The starting design is a 124-residue nanobody set against bacterial 3-oxoacyl-[acyl-carrier-protein] reductase, FabG. Its CDR3 lies along a target helix and reaches the neighbouring loops, with CDR1, CDR2 and some framework residues filling out the interface.

Target sequence: MANLKGKVAVVTGSSRGIGAAIAQRLAADGAAVVVNYVASADKAQAVVERIRQAGGKAVAIQADMGDWSQAQMLVQKAVPEYGRLDILVNNAVQEVGREPIEDLTEEFTHKQFAVNVIGPIAAMQAAAPLLPEGGRIINISSCVTVHPVPWSTVYSATKAGIEAATRSLAAELGPRNITVNTIGVGFTKTDLIGTNTKEQDDALIARTPLGRIGEPEDIADAVSLLASSDSRWITGQLVLASGGIVP

Starting nanobody: QVQLVESGGGLVQPGGSLRLSCVASGFPDALLPYLDMGWFRQAPGKEREGLSLISIADPSRTSYSDSVKGRFTISRDNAKNTVYLQMNSLKPEDTAVYYCVAVLIFATGPESYWGQGTQVTVSS

Here is the predicted structure of the unmutated complex.
């Protein structure tokens, strides 16, 4: 269990799914958490209420991570809300679809890069001057950057881009004892995505050495590890949290 | 157009054997290495039961349901895009329609395709 008492975290895209689990876990570790949403204010407030009912601190702030100024504003709001910023988790992602090369559009491509790359870079830029010694940046990526699948050209490019940005910023922020890491996520059950059929689950399980489909809490626990003081020697890394899934 | 075509079903006595085959066609050649293939069955009035899967990425990686483990063996001929189910020691409760399934795993998650099914009847 991380001890994050007195710390402040911003978790982007945290009204549902993996982001909500991350926000709840960091709050359970003792952090005050900024919950982020774009359209689903009710879901974001439900996350805040669950955190508060458990004795934690949270607020919900609307910001579109595809917009540079809003991504920066979200991170900066940690200071008027909670007096500091210690942890940035870039989890917001533009919803992915199937991307046969012949179907790609310029608009889709720009939107994916805006949310998955440019927004997180804007957030990291705003976070860098605010983070104290011992601060943490944790970027959520995907196993597709290591174990590619077809029809994911743009999505894979954006996630590989954040992994590269992670390594560069880790080198830059290392002298301040700030770590910057990426978690590559495998397939994870969420309440907001349609339920797989049994054969679909069986196919995923058969490829997964740990013998089950991941839960949002599995990713949240990995984030908690990288947010803790025990991870102080881990920086610039891609950590796969996938149950060992293979292609 | 994607097709899965099963064959090899029929009537067999208890304790007997059958070998089912399923040929996958109509998939783009680039996707064939990403097909996981397997078998499900459904008896009248019962829920669909998953039986076995074989991974294309690692054909030694196979799975079996407890109801058929030790009696059924899945195998694959990647050159022919064909999966087989060798069914030994058949019992009357194995009577069902047997369906071939293919699963492609994308960044958005798995997608599945089904054959028309082949009837297996185990009766004296």
């Amino acid at each position: 269990m991380a001890n994050l008492k007195g710390k402040v975290a911003v978790v982007t895209g945290s009204s549902r799914g993996i982001g909500a689990a991350i926000a709840q876990r960091l709050a359970a570790d003792g952090a005050a958490v900024v919950v982020n949403y774009v359209a689903s204010a009710d879901k974001a407030q439900a996350v805040v209420e669950r955190i508060r009912q458990a004795g934690g601190k949270a607020v919900a702030i609307q910001a579109d991570m595809g917009d540079w100024s809003q991504a920066q504003m979200l991170v900066q709001k940690a200071v008027p809300e909670y007096g500091r910023l210690d942890i940035l988790v870039n989890n917001a992602v533009q919803e992915v679809g199937r991307e046969p090369i012949e179907d790609l559009t310029e608009e889709f491509t720009h939107k994916q890069f805006a949310v998955n790359v440019i927004g997180p870079i804007a957030a990291m830029q705003a976070a860098a001057p605010l983070l104290p010694e011992g601060g943490r940046i944790i970027n959520i990526s995907s196993c597709v950057t290591v174990h590619p699948v077809p029809w994911s050209t743009v999505y894979s490019a954006t996630k590989a881009g954040i992994e590269a940005a992670t390594r560069s910023l880790a080198a830059e922020l290392g002298p301040r004892n700030i770590t910057v890491n990426t978690i590559g996520v495998g397939f994870t059950k969420t309440d907001l995505i349609g339920t797989n059929t049994k054969e679909q689950d069986d196919a995923l399980i058969a490829r997964t050495p740990l013998g089950r489909i991941g839960e949002p809490e599995d990713i949240a626990d990995a984030v908690s590890l990288l947010a803790s003081s025990d991870s102080r020697w881990i920086t610039g890394q891609l950590v796969l949290a996938s149950g060992g899934i293979v292609p | 157009q994607v097709q899965l075509v099963e064959s090899g079903g029929g009537l067999v006595q208890p304790g007997g054997s059958l070998r089912l085959s399923c040929v996958a066609s109509g998939f783009p050649d680039a996707l064939l290495p990403y097909l996981d293939m397997g078998w499900f069955r459904q008896a009248p009035g019962k829920e669909r039961e998953g039986l076995s899967l074989i991974s294309i990425a690692d054909p030694s990686r196979t799975s079996y349901s407890d109801s058929v483990k030790g009696r059924f063996t899945i195998s694959r001929d990647n050159a022919k895009n064909t999966v087989y189910l060798q069914m030994n020691s058949l019992k009357p409760e194995d009577t069902a329609v047997y369906y071939c399934v293919a699963v492609l795993i994308f960044a958005t998650g798995p997608e599945s395709y089904w054959g028309q099914g082949t009837q297996v009847t185990v009766s004296s």

All structures and binding effects here are computed, not measured. Numbering runs sequentially along each chain and follows no antibody scheme. Each candidate is built on the incumbent, the best design so far.

Problem: Binder Leu53 rests on target Asp202 and Ala203, while binder Glu111 forms a salt bridge with target Arg98. What does L53F/E111L do?

Solution: It is predicted to impair binding. No reliable pose emerges, but losing the charge pair and crowding the helix are both plausible costs.

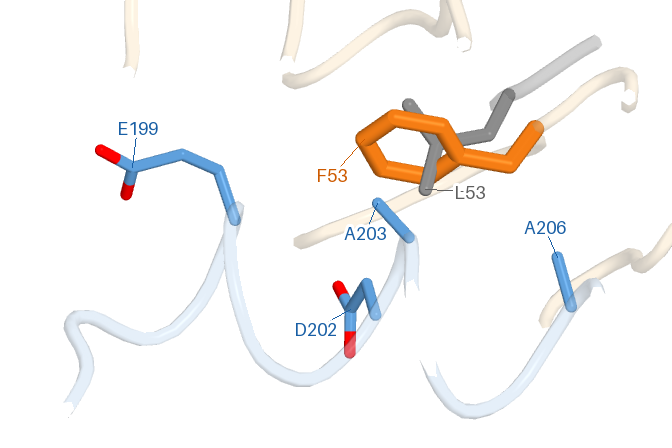
L53F near target Glu199, Asp202, Ala203 and Ala206, with the old side chain gray, the new one orange and target residues blue. Only one of the repeated predictions is pictured each time, with dashes for its possible hydrogen bonds; the text goes by what most predictions agree on, which may be fewer bonds.

Problem: Binder Ser55 has no steady contact, while Pro110 touches target Asn196, Gln200 and Leu204, its backbone hydrogen-bonding to Gln200. How does S55D/P110H fare?

Solution: The pair is predicted to be deleterious, and its placement is uncertain. Removing proline may loosen CDR3, though neither mutation is tested alone.

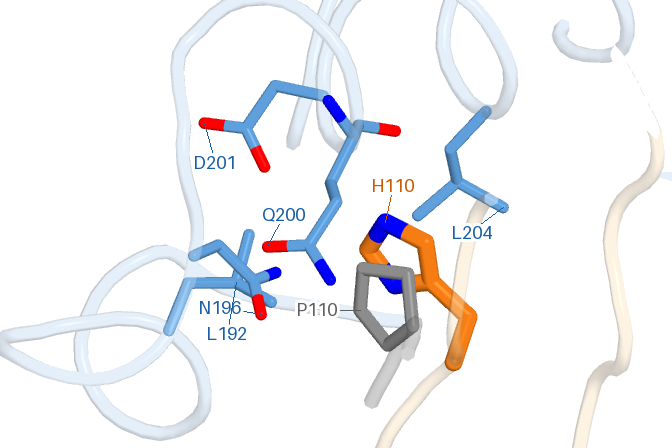
P110H beside target Asn196, Gln200 and Leu204.

Problem: Binder Phe106 leans on target Trp151. What happens with F106L?

Solution: This mutation is predicted to improve binding, giving a new incumbent. Leucine keeps the tryptophan contact, while binder Pro110 loses target Asn196. The smaller hydrophobe may fit more easily, but the contacts do not explain the gain.

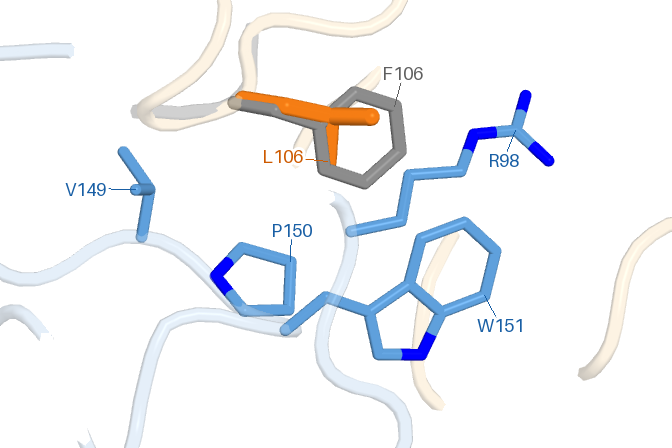
F106L beside target Pro150 and Trp151.

Problem: Binder Ile105 nestles among target Phe187, Leu204 and Arg207. What is the effect of I105K?

Solution: It is predicted to be harmful. Lysine still reaches Leu204 and Arg207 but loses Phe187. Its positive charge sits near the arginine's, so repulsion probably compounds the lost hydrophobic packing.

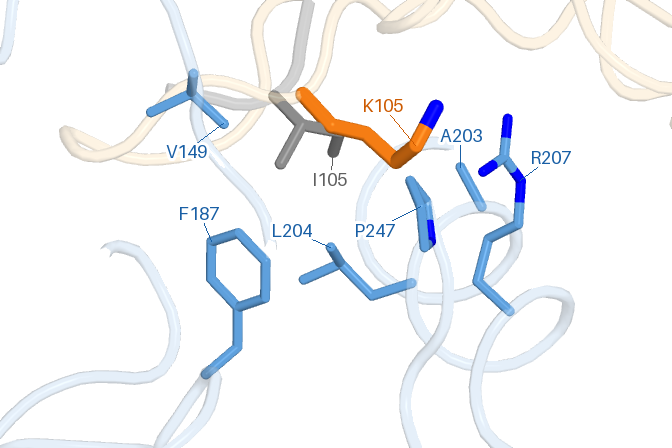
I105K among target Phe187, Leu204 and Arg207.

Problem: Binder Asp36 touches target Ala203 and pairs with Arg207; binder Ser112 hydrogen-bonds to target Glu199 and Gln200. Where does D36N/S112D land?

Solution: Far behind the incumbent: it is predicted to impair binding severely. There is no dependable structure, but removing a salt bridge and placing an acid beside Glu199 could both hurt.

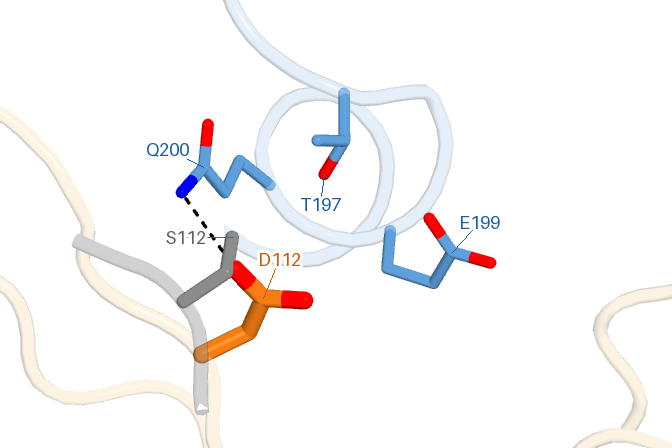
S112D near target Thr197, Glu199 and Gln200.

Problem: Binder Tyr34 covers target Val149 and Pro150, and binder Val103 meets target Glu199, Gln200 and Ala203. What about Y34I/V103R?

Solution: This candidate is predicted to be strongly deleterious. Its pose is unresolved; one possibility is that arginine is too long for valine's place against the helix.

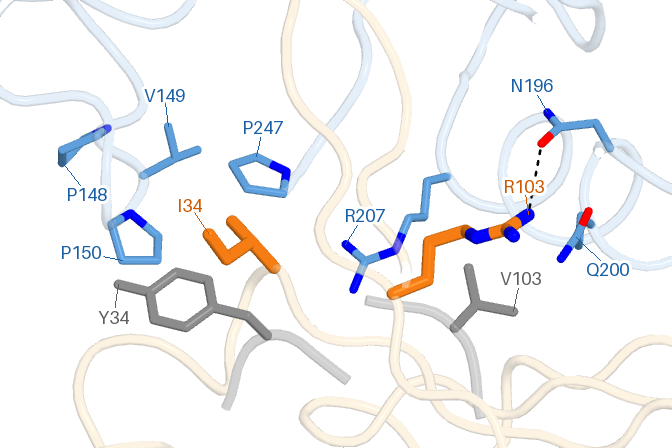
Y34I/V103R with target Val149, Pro150 and Gln200.

Problem: Target Arg98 makes a salt bridge with binder Glu111 and a hydrogen bond with binder Tyr113. How does E111D/Y113T compare?

Solution: The change is predicted to be harmful. Aspartate preserves the salt bridge, but threonine has no stable target contact, suggesting that tyrosine's reach matters.

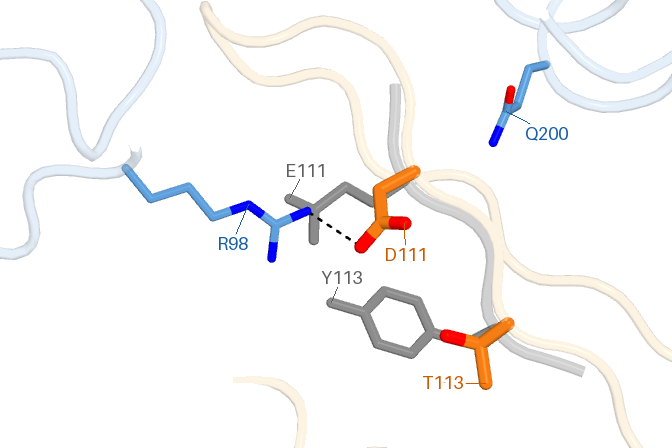
E111D/Y113T near target Arg98 and Gln200.

Problem: Binder Leu106 contacts target Trp151, and binder Thr108 lies against target Val96 and Gly97. What follows from L106G/T108E?

Solution: It is predicted to impair binding greatly. Glutamate trades Val96 for target Arg98, hydrogen-bonding to its backbone, while glycine loses Trp151 and only grazes nearby residues. Binder Ala107 also leaves target Tyr155. The lost packing likely outweighs the new bond.

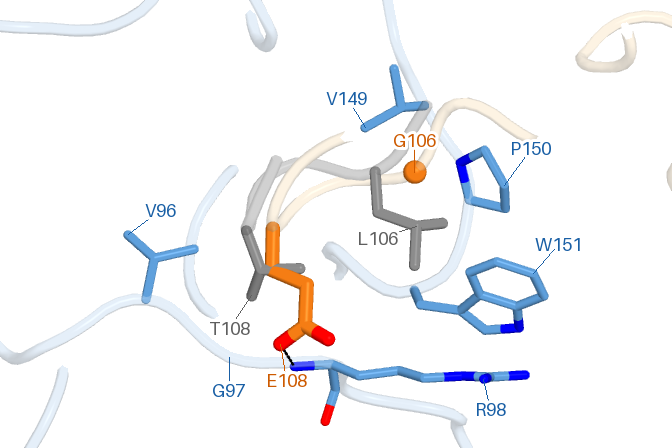
L106G/T108E with target Val96, Gly97, Arg98 and Trp151.

Problem: Binder Tyr34 sits on target Val149 and Pro150, while binder Ser55 just brushes target Arg207. What does Y34N/S55D bring?

Solution: The pair is predicted to be beneficial and is carried forward. Asparagine keeps Val149 and hydrogen-bonds to the backbone of target Pro247. Aspartate forms a salt bridge with Arg207, which also bonds to the backbone of binder Pro33. These polar links probably account for the gain, hinting that P110H was the liability in the earlier S55D candidate.

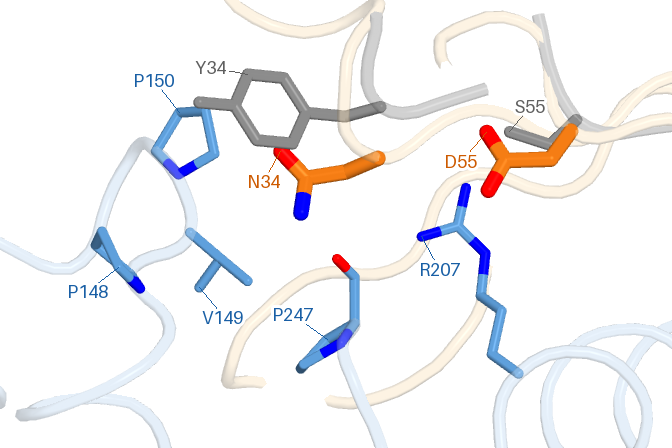
Y34N/S55D around target Val149, Arg207 and Pro247.

Problem: Binder Asn34 engages target Val149 and Pro247, and binder Leu106 meets target Trp151. How does N34P/L106W perform?

Solution: It is predicted to be very harmful. The new tryptophan adds contact with target Arg98, but proline cannot donate the hydrogen bond to Pro247. Binder Leu31 loses its packing and Pro33 its hydrogen bond, so CDR1 may be distorted.

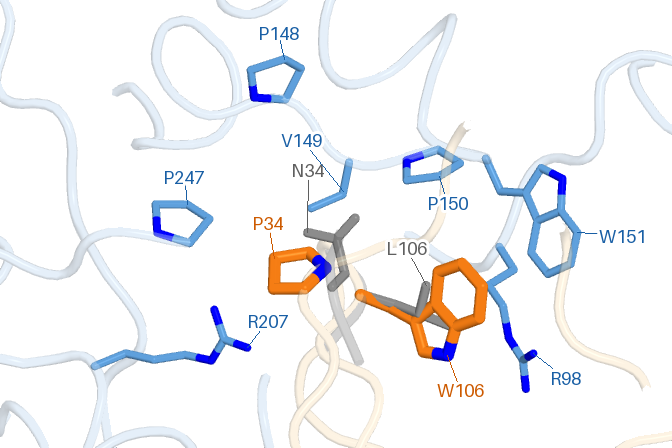
N34P/L106W with target Arg98, Val149, Trp151 and Pro247.

Problem: Binder Leu53 touches target Asp202 and Ala203; binder Val103 touches target Glu199, Gln200 and Ala203. What comes of L53Y/V103I?

Solution: Together they are predicted to impair binding. Tyrosine hydrogen-bonds to Asp202 and isoleucine retains valine's partners, but binder Val101 loses target Glu199. The extra bulk may disturb the fit along the helix.

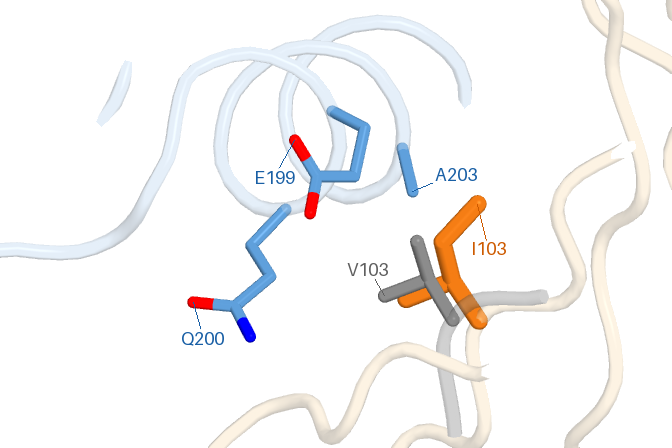
V103I against target Glu199, Gln200 and Ala203.

Problem: Binder Ala30 scarcely reaches target Pro150, while binder Asp36 contacts target Ala203 and bridges to Arg207. What is the verdict on A30Y/D36V?

Solution: This candidate is predicted to be helpful and becomes the incumbent. Tyrosine settles against target Pro150 and Trp151, hydrogen-bonding to the latter. Valine keeps Ala203 but gives up the salt bridge, perhaps affordably because binder Asp55 already pairs with Arg207. Neither mutation can be credited separately.

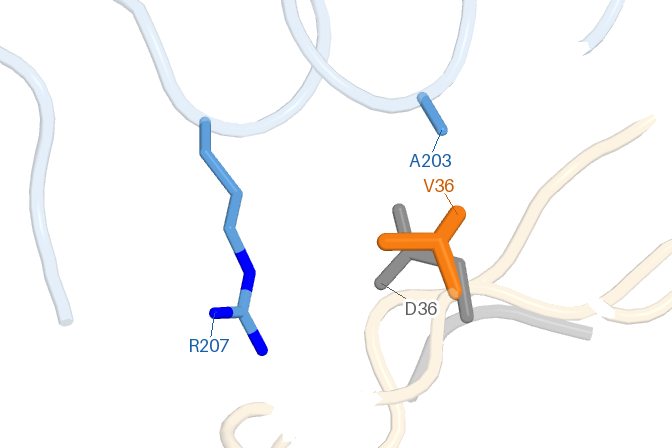
D36V beside target Ala203 and Arg207.

Problem: Binder Tyr30 holds target Pro150 and Trp151; binder Ile105 meets target Phe187, Ala203, Leu204 and Arg207. How does Y30A/I105L turn out?

Solution: The combination is predicted to be deleterious. Alanine merely skims Pro150, and leucine keeps only Leu204 and Arg207. Thinner packing at either site could be responsible.

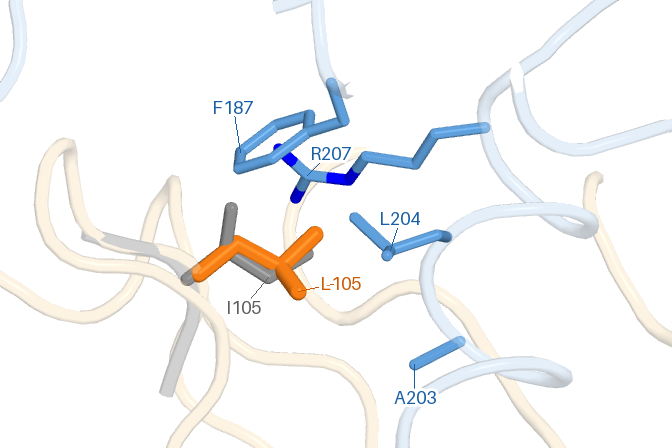
I105L among target Phe187, Ala203, Leu204 and Arg207.

Problem: Binder Val103 faces target Glu199, Gln200 and Ala203, with binder Leu106 on target Trp151. What does V103K/L106M do?

Solution: It is predicted to impair binding sharply, leaving no trustworthy pose. As with arginine earlier, a long, charged side chain may not fit at binder position 103, despite the nearby acid, though both candidates carry a second mutation.

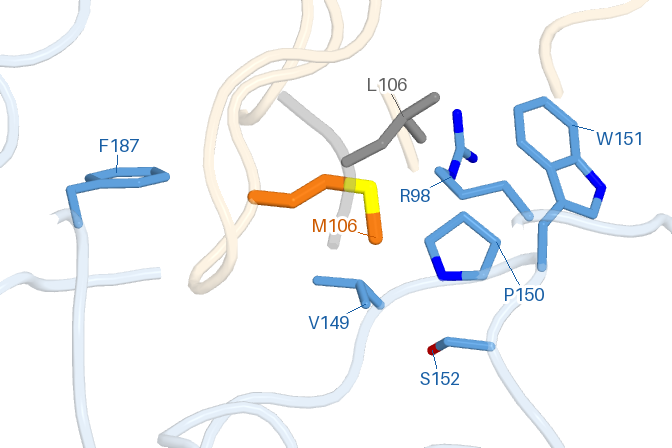
L106M near target Val149, Pro150 and Trp151.

Problem: Binder Leu104 lightly touches target Trp151, and binder Ile105 sits between target Phe187 and the helix. What happens with L104W/I105W?

Solution: The pair is predicted to be highly deleterious. Binder Trp104 packs against target Pro150 and Trp151, and binder Trp105 keeps isoleucine's partners. However, binder Tyr30 loses its contacts, suggesting that the large rings displace CDR1.

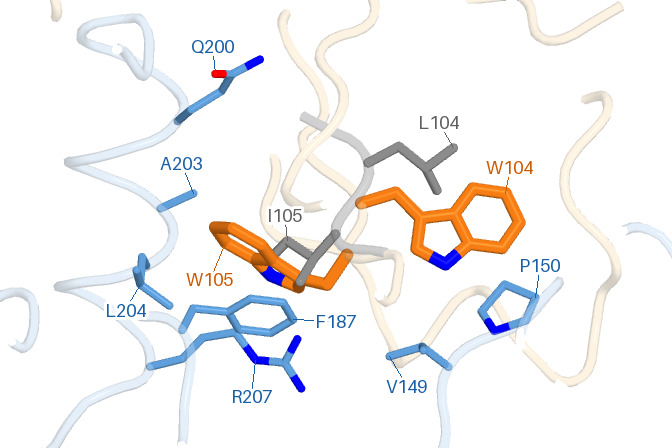
L104W/I105W with target Pro150, Phe187, Leu204 and Arg207.

Problem: Binder Arg61 touches target Val246 and hydrogen-bonds to the Pro247 backbone; binder Ile105 spans target Phe187, Ala203, Leu204 and Arg207. How does R61W/I105V fare?

Solution: It is predicted to be harmful. Tryptophan contacts target Pro209 and Val246 without the hydrogen bond, while valine reaches only Phe187 and Leu204. Either loss may contribute.

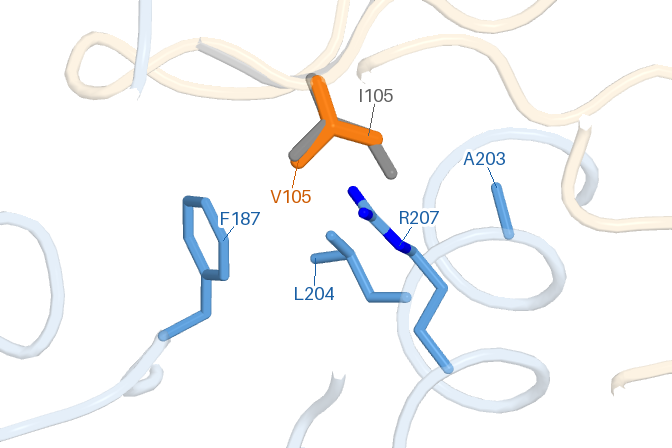
I105V among target Phe187, Ala203, Leu204 and Arg207.

The best design overall carries A30Y/Y34N/D36V/S55D/F106L. It has a confidently modelled interface and is predicted to bind far better than the start.

Final nanobody: QVQLVESGGGLVQPGGSLRLSCVASGFPDYLLPNLVMGWFRQAPGKEREGLSLIDIADPSRTSYSDSVKGRFTISRDNAKNTVYLQMNSLKPEDTAVYYCVAVLILATGPESYWGQGTQVTVSS

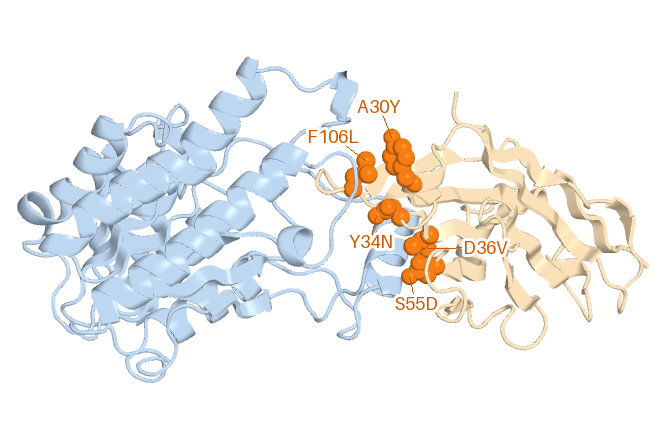
The final complex, with the target pale blue, the binder pale orange and side chains that differ from the start as orange spheres.

Along the target helix, the predictions favor modestly sized hydrophobes: binder Val36, Leu53, Val103 and especially Ile105, which also reaches target Phe187. At target Pro150 and Trp151, they favor binder Tyr30 alongside Leu31, with Leu106 preferred to phenylalanine.

Around this packing, the favored designs supply polar partners: binder Asp55 for target Arg207, binder Glu111 and Tyr113 for target Arg98, binder Ser112 and the Pro110 backbone for target Gln200, and binder Arg61 for the backbone of target Pro247.

On the binder, the predictions argue against positive charge at 105. More tentatively, since these mutations come in pairs, they disfavor long cations at 103, an acid at 112, proline at 34, glycine at 106 and aromatic bulk at 53, 104 or 105.